# Refining a nanobody against a DUF4406 domain protein

A methionine on a helix, with an arginine and a lysine about a turn away, marked this site on a DUF4406 domain-containing protein from an uncultured Selenomonas species. All structures and binding effects described here were computed, not measured.

Target sequence: MKKYYLSHPYTGNETENIASARRKKVMIQASCTDALVINPLDFFLGIDEVLTHAEVMEKAIFLLKDCDAMILCAGWQDSKGCQEEDVYAKENGIGVIPFSKWDMGACS

Starting nanobody: QVQLQESGGGLVQAGGSLRLSCAASGSDISNDLVGWYRQAPGKQREFVAISIRRLTEYAGSVKGRFTISRDNAKNTVYLQMNSLEPEDTAVYYCNVEDDDSAYWGQGTQVTVSA

Folding the sequences together gives this model.
Amino acid sequence: MKKYYLSHPYTGNETENIASARRKKVMIQASCTDALVINPLDFFLGIDEVLTHAEVMEKAIFLLKDCDAMILCAGWQDSKGCQEEDVYAKENGIGVIPFSKWDMGACS
Amino acid sequence: QVQLQESGGGLVQAGGSLRLSCAASGSDISNDLVGWYRQAPGKQREFVAISIRRLTEYAGSVKGRFTISRDNAKNTVYLQMNSLEPEDTAVYYCNVEDDDSAYWGQGTQVTVSA
Repeated sequence: MKKYYLSHPYTGNETENIASARRKKVMIQASCTDALVINPLDFFLGIDEVLTHAEVMEKAIFLLKDCDAMILCAGWQDSKGCQEEDVYAKENGIGVIPFSKWDMGACS
Repeated sequence: QVQLQESGGGLVQAGGSLRLSCAASGSDISNDLVGWYRQAPGKQREFVAISIRRLTEYAGSVKGRFTISRDNAKNTVYLQMNSLEPEDTAVYYCNVEDDDSAYWGQGTQVTVSA
């Protein structure tokens, strides 16, 4: 069973971004039952009110480092958090898969 | 670049039906995430429906009444809206997400009168 990290924009439209990330997590899980999707927004909701961006990202990277791949969602080029996750994944050999291309081989 | 043009909105009595269309140009959206969102006056834009490939998801308030579909040959997304209620009154927006970017249409007004 593989672990996939969901990299989804958050800042700027937080309520809808949380809901969108949860919907995308569900869609991936339904299409790939032999995987576990890790949505960092499920872990850090509320904590971002008391931590800096850098502190939140340190914890997010702690989760990402142990994942088999990262699923990268649309809007990432305008998201500081997604860009930082993308850099980390690429520098550390974690495969990066766009959400729109998810089932094109991600579960095989 | 994907450009989206919604159509099919209008005025309808409660209990009625409408079918919204969203024609995409500039790129093939067959494998993209497609969706419908709506915004009532004074409210934030809210999720209505999304679809990618064979998977769909609906907002609880519209499940069973609304159906998202697509015709990939026409590069078009649809929203069939049945059993309309006054609370469904909003501007409806088509949304497409490719690998990198999200695209939005300009919206189409749906008004449901009591």

Numbering runs sequentially along each chain, without an antibody scheme. Initially, the binder's CDR2 lay against that methionine, target M27, while acidic CDR3 residues paired with target K24 and K101. Each round modified the baseline, the best binder so far.

## Round 1: S51A/I52K/L55I

S51A/I52K/L55I likely favored complex formation. In CDR2, lysine 52 gave up target M27 but kept F99 and S100, reached W102 and M104, and hydrogen-bonded to the S100 and W102 backbones. Lysine plausibly suited this spot because its long hydrocarbon stem ends in a hydrogen-bond donor. Binder I55 added target A30, while A51 only grazed M27. This became the baseline.

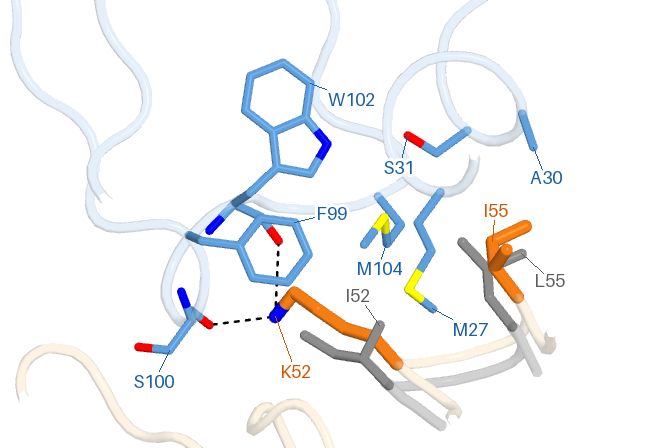
I52K/L55I near target M27, A30, F99, S100, W102 and M104, with old side chains gray, new ones orange and target residues blue. Dashes in these pictures mark polar contacts in a single prediction; a bond that most other predictions lack is treated as absent in the text.

## Round 2: L33W/A51L/S101Q

With L33W/A51L/S101Q, predicted binding was far poorer. Binder L33, in CDR1, had rested against target M27 and F99, while the other two positions made only glancing contacts. The larger side chains may have crowded the interface, but no reliable bound arrangement emerged to show this.

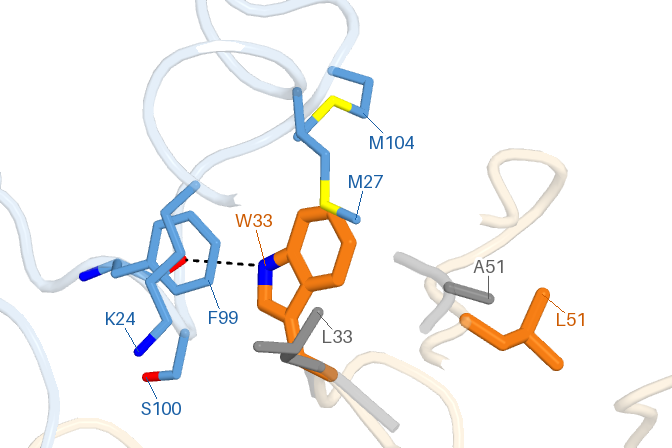
L33W/A51L near target K24, M27 and F99.

## Round 3: E57L/S101Y

My guess from the modelling was that E57L/S101Y strengthened binding. Leucine in CDR2 kept glutamate's contacts with target R23, V26 and M27, perhaps suiting that largely nonpolar patch better. In CDR3, tyrosine replaced a marginal serine contact with a hydrogen bond to target Q77, which binder D100 now also bonded. Both substitutions were carried forward.

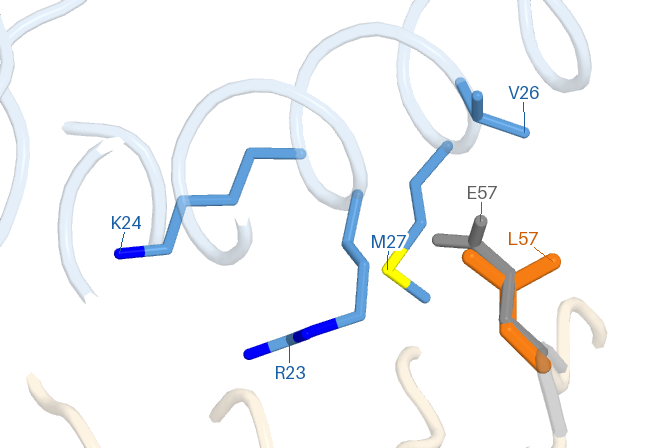
E57L beside target R23, V26 and M27.

## Round 4: L57F/D99E

The prediction for L57F/D99E was a large setback. Phenylalanine lost target M27. The longer acid in CDR3 kept its salt bridge to target K101 and gained a backbone hydrogen bond to S100, but no longer nestled against K101. Binder D32 also lost its bond to target S100.

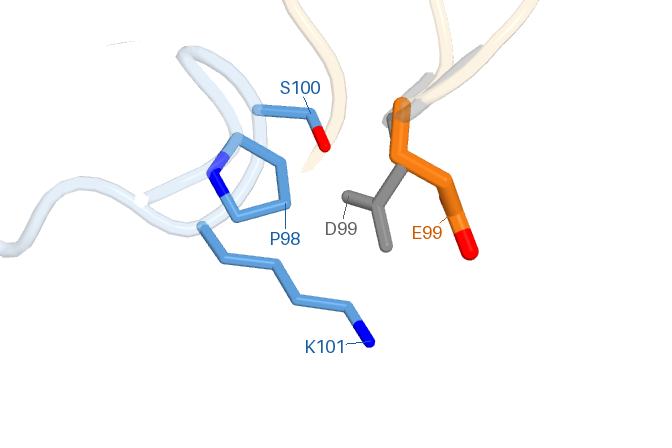
D99E beside target P98, S100 and K101.

## Round 5: D32L/R53G/A102K

D32L/R53G/A102K likely promoted complex formation. The new residues hardly explained this: leucine surrendered a hydrogen bond to target S100, glycine merely brushed M104, and lysine sat near the like-charged K24. The benefit may have been indirect, since binder I55 gained target M104 and binder D99 recovered hydrogen bonds to target S100. This became the baseline.

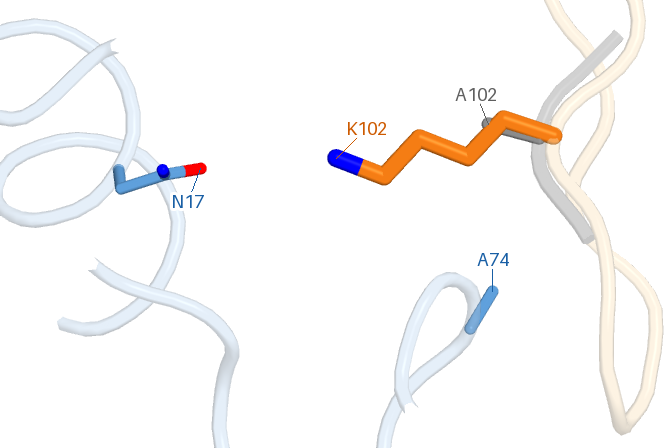
A102K near target N17 and A74.

## Round 6: R54N/L57I

With R54N/L57I, binding was expected to be comparable. Isoleucine preserved leucine's contacts with target R23, V26 and M27. Asparagine lost arginine's hydrogen bond to the target M104 backbone, suggesting that this bond was dispensable. The baseline stayed.

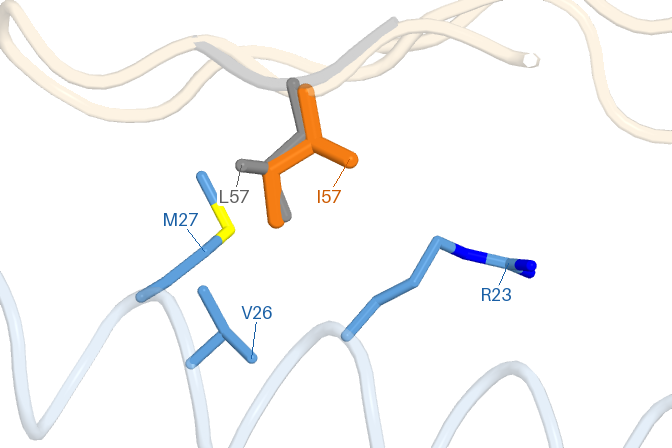
L57I beside target R23, V26 and M27.

## Round 7: L57V/D98Y

My reading of the prediction was that L57V/D98Y weakened binding. Valine retained only target R23, apparently too short to reach V26 and M27. Tyrosine made no lasting contact where aspartate had made little, and neighboring binder D99 lost its contact with target P98.

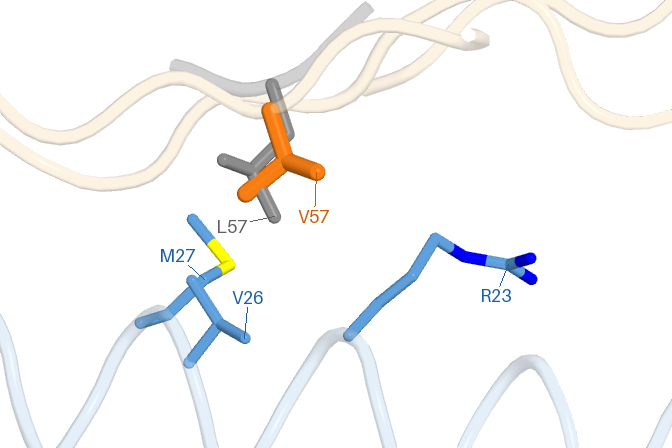
L57V near target R23, V26 and M27.

## Round 8: N31G/I55P

In summary, N31G/I55P was a predicted setback. Binder position 31 skimmed target S100 either way. Isoleucine 55 had spanned target M27, A30, S31 and M104, whereas proline held only M104. Its compact ring probably could not cover the helix.

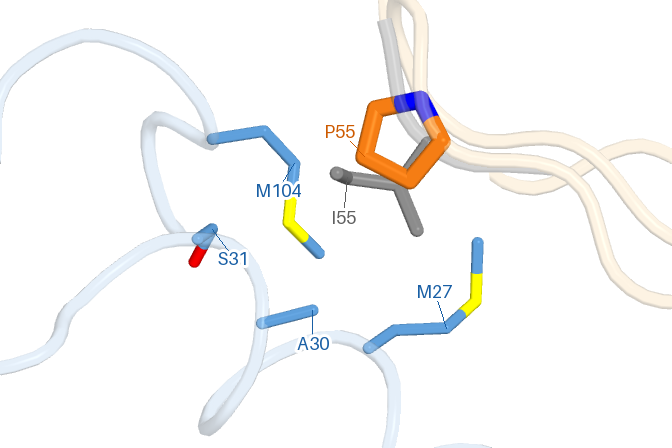
I55P near target M27, A30, S31 and M104.

## Round 9: L33P/I55Y/L57Y

L33P/I55Y/L57Y likely left complex formation about unchanged. Proline traded target M27 for S100. Tyrosine 55 also lost M27 but retained A30, S31 and M104, while tyrosine 57 kept R23, V26 and M27. A new hydrogen bond from binder framework Y37 to target E16 may have offset the losses. The baseline stayed.

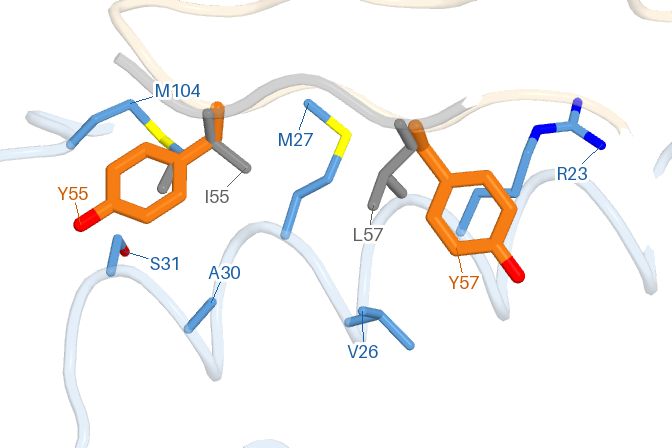
I55Y/L57Y along target R23, V26, M27, A30, S31 and M104.

## Round 10: K52I/D100Y

Once K52I/D100Y was made, modelled binding was much poorer. Isoleucine, lacking a side-chain donor, lost the bonds to the target S100 and W102 backbones and touched only M27 and M104. Tyrosine kept the backbone bond to target G75 but lost aspartate's hydrogen bonds to W76 and Q77. Either loss could have been costly.

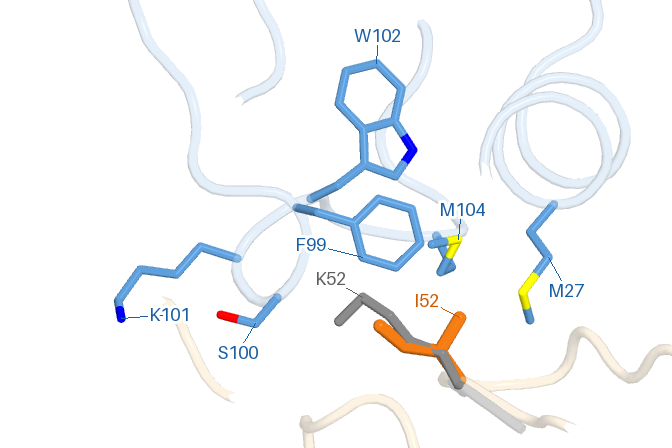
K52I near target M27, F99, S100, W102 and M104.

## Round 11: L33Y/D99Q

Judging from the model, L33Y/D99Q weakened binding. Tyrosine kept target M27 and F99 and added K24. Neutral glutamine lost aspartate's salt bridge to target K101 and its side-chain bond to S100, making this the more obvious explanation.

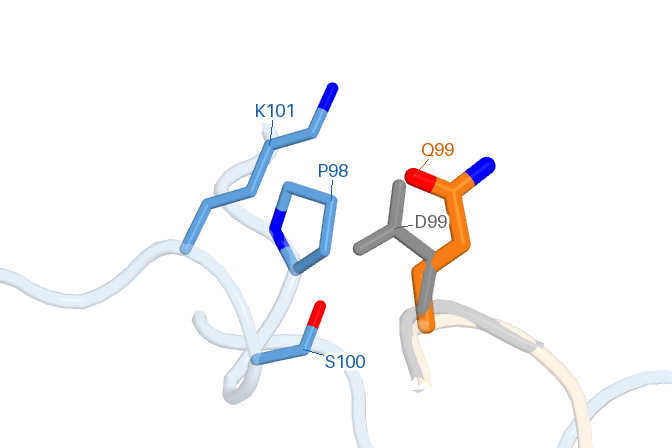
D99Q beside target P98, S100 and K101.

## Round 12: L33I/I55D/D99E

L33I/I55D/D99E amounted to a large predicted setback. Isoleucine 33 lost target M27, and aspartate 55 lost M27, A30 and S31, a mostly nonpolar surface offering a carboxylate little. Glutamate preserved the salt bridge to target K101 but not the side-chain bond to S100, so the right charge alone seemed insufficient.

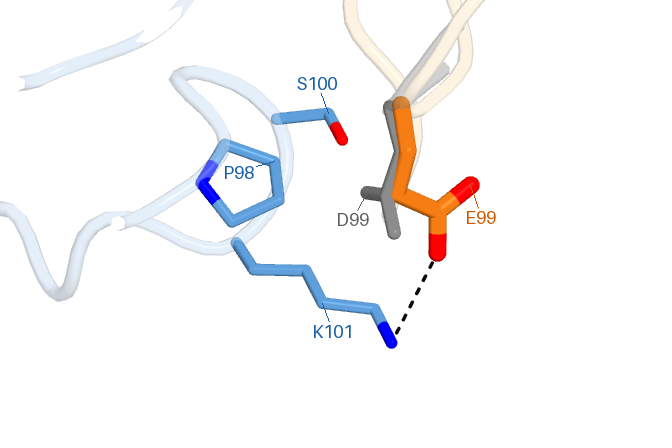
D99E next to target P98, S100 and K101.

## Round 13: K52I/E97Q

K52I/E97Q likely disfavored complex formation strongly. Isoleucine again gave up lysine's hydrogen bonds to the target backbone. In CDR3, glutamine reduced the salt bridge with target K24 to a hydrogen bond. Both removed a charged group with a defined partner, and their effects could not be separated.

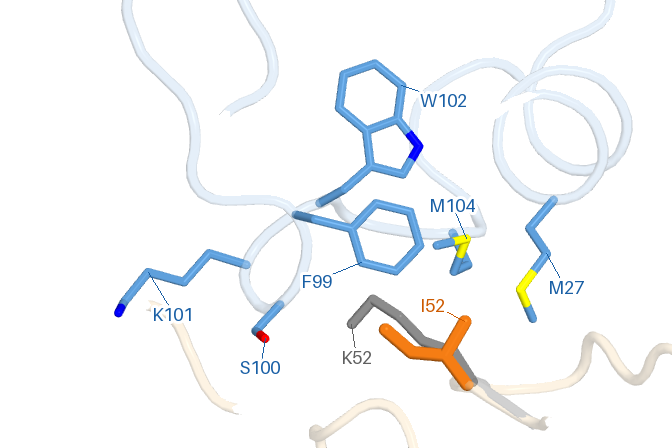
K52I among target M27, F99, S100, W102 and M104.

## Round 14: R54H/I55R/Y101V

With R54H/I55R/Y101V, binding was expected to be poorer. Histidine touched target M104 without arginine's hydrogen bond, and valine lost the bond to Q77. Arginine 55 bonded to the target A30 backbone, but both it and binder L57 lost target M27, perhaps a poor exchange.

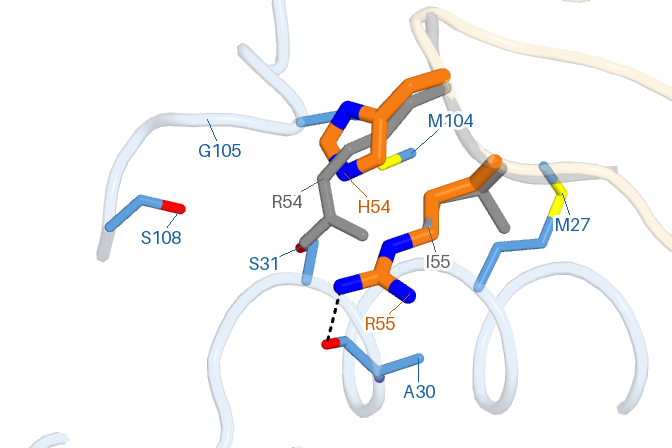
I55R/R54H near target M27, A30, S31 and M104.

## Round 15: L32G/L33I/D99S

My guess from the prediction was that L32G/L33I/D99S weakened binding. Glycine lost only a faint contact, and isoleucine again exchanged target M27 for S100. Serine preserved the hydrogen bonds to target S100 but lost K101 entirely, consistent with a need for negative charge there.

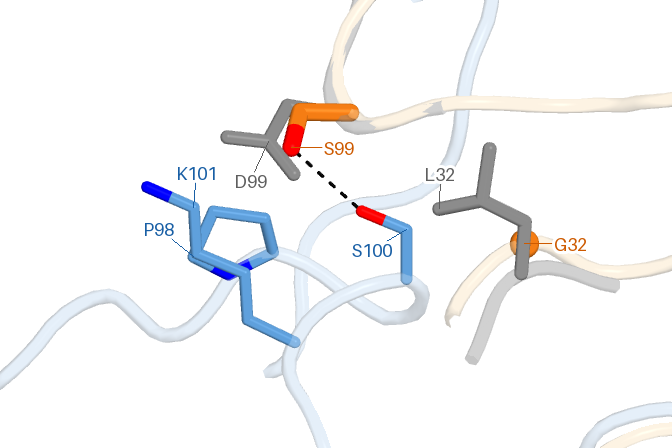
D99S/L32G near target P98, S100 and K101.

## Round 16: I55M/E97H

The computed verdict on I55M/E97H was a large setback. Methionine retained all of isoleucine's target partners. Histidine still touched target A74 but lost the salt bridge to K24, which pointed toward position 97 as the likelier cause.

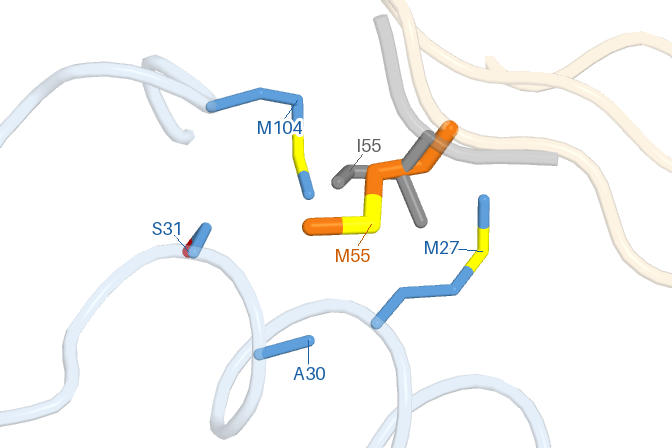
I55M beside target M27, A30, S31 and M104.

## Round 17: R54S/L57F

R54S/L57F likely disfavored complex formation. Serine lost the bond to the target M104 backbone, a loss tolerated in round 6. Phenylalanine again missed target M27, making it the stronger suspect. Since tyrosine had kept that contact, ring size alone was no explanation.

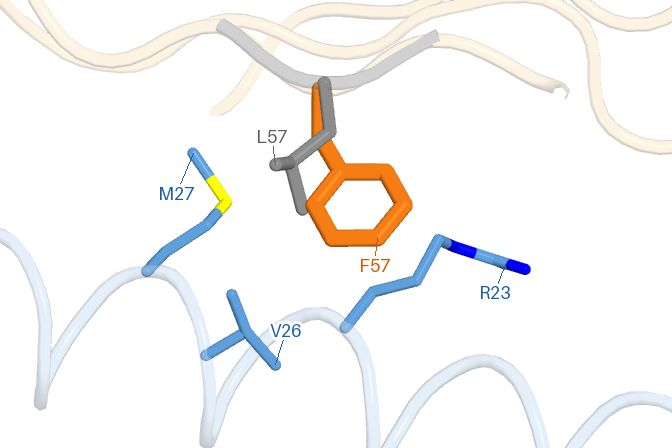
L57F near target R23, V26 and M27.

## What this target wants

The round 5 design remained the best, with predicted binding far better than at the start. It carried D32L/S51A/I52K/R53G/L55I/E57L/S101Y/A102K.

Final nanobody: QVQLQESGGGLVQAGGSLRLSCAASGSDISNLLVGWYRQAPGKQREFVAIAKGRITLYAGSVKGRFTISRDNAKNTVYLQMNSLEPEDTAVYYCNVEDDDYKYWGQGTQVTVSA

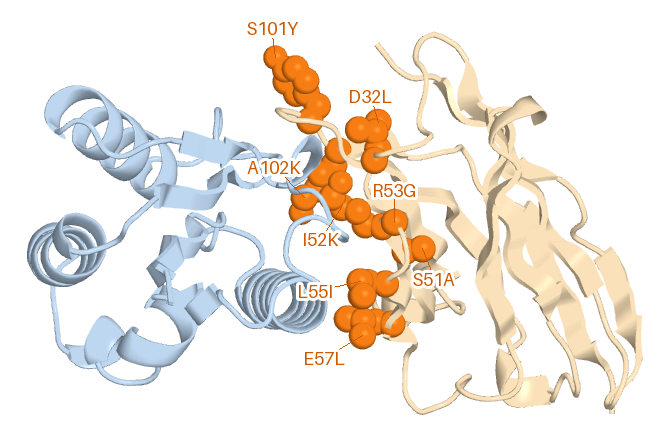
The whole final complex, with the target pale blue, the binder pale orange and side chains that differ from the start as orange spheres.

Substitutions always came in groups, so preferences at single positions remain inferences. The predictions favored nonpolar coverage of the target helix around M27, supplied by binder L33, I50, I55 and L57. Isoleucine at 57 and a combination with tyrosines at 55 and 57 appeared tolerable.

Around that patch, they favored specific polar partners: binder K52 for the target S100 and W102 backbones, binder E97 for target K24, and binder D99 for target S100 and K101. Binder D100 and Y101 supplied hydrogen bonds to the target loop spanning G75 to Q77.

The predictions argued against designs that neutralized binder 97 or 99, lengthened 99 to glutamate, or returned 52 to isoleucine. They also disfavored those with proline or a charge at 55, valine or phenylalanine at 57, or added bulk at 33, 51 and 101 together.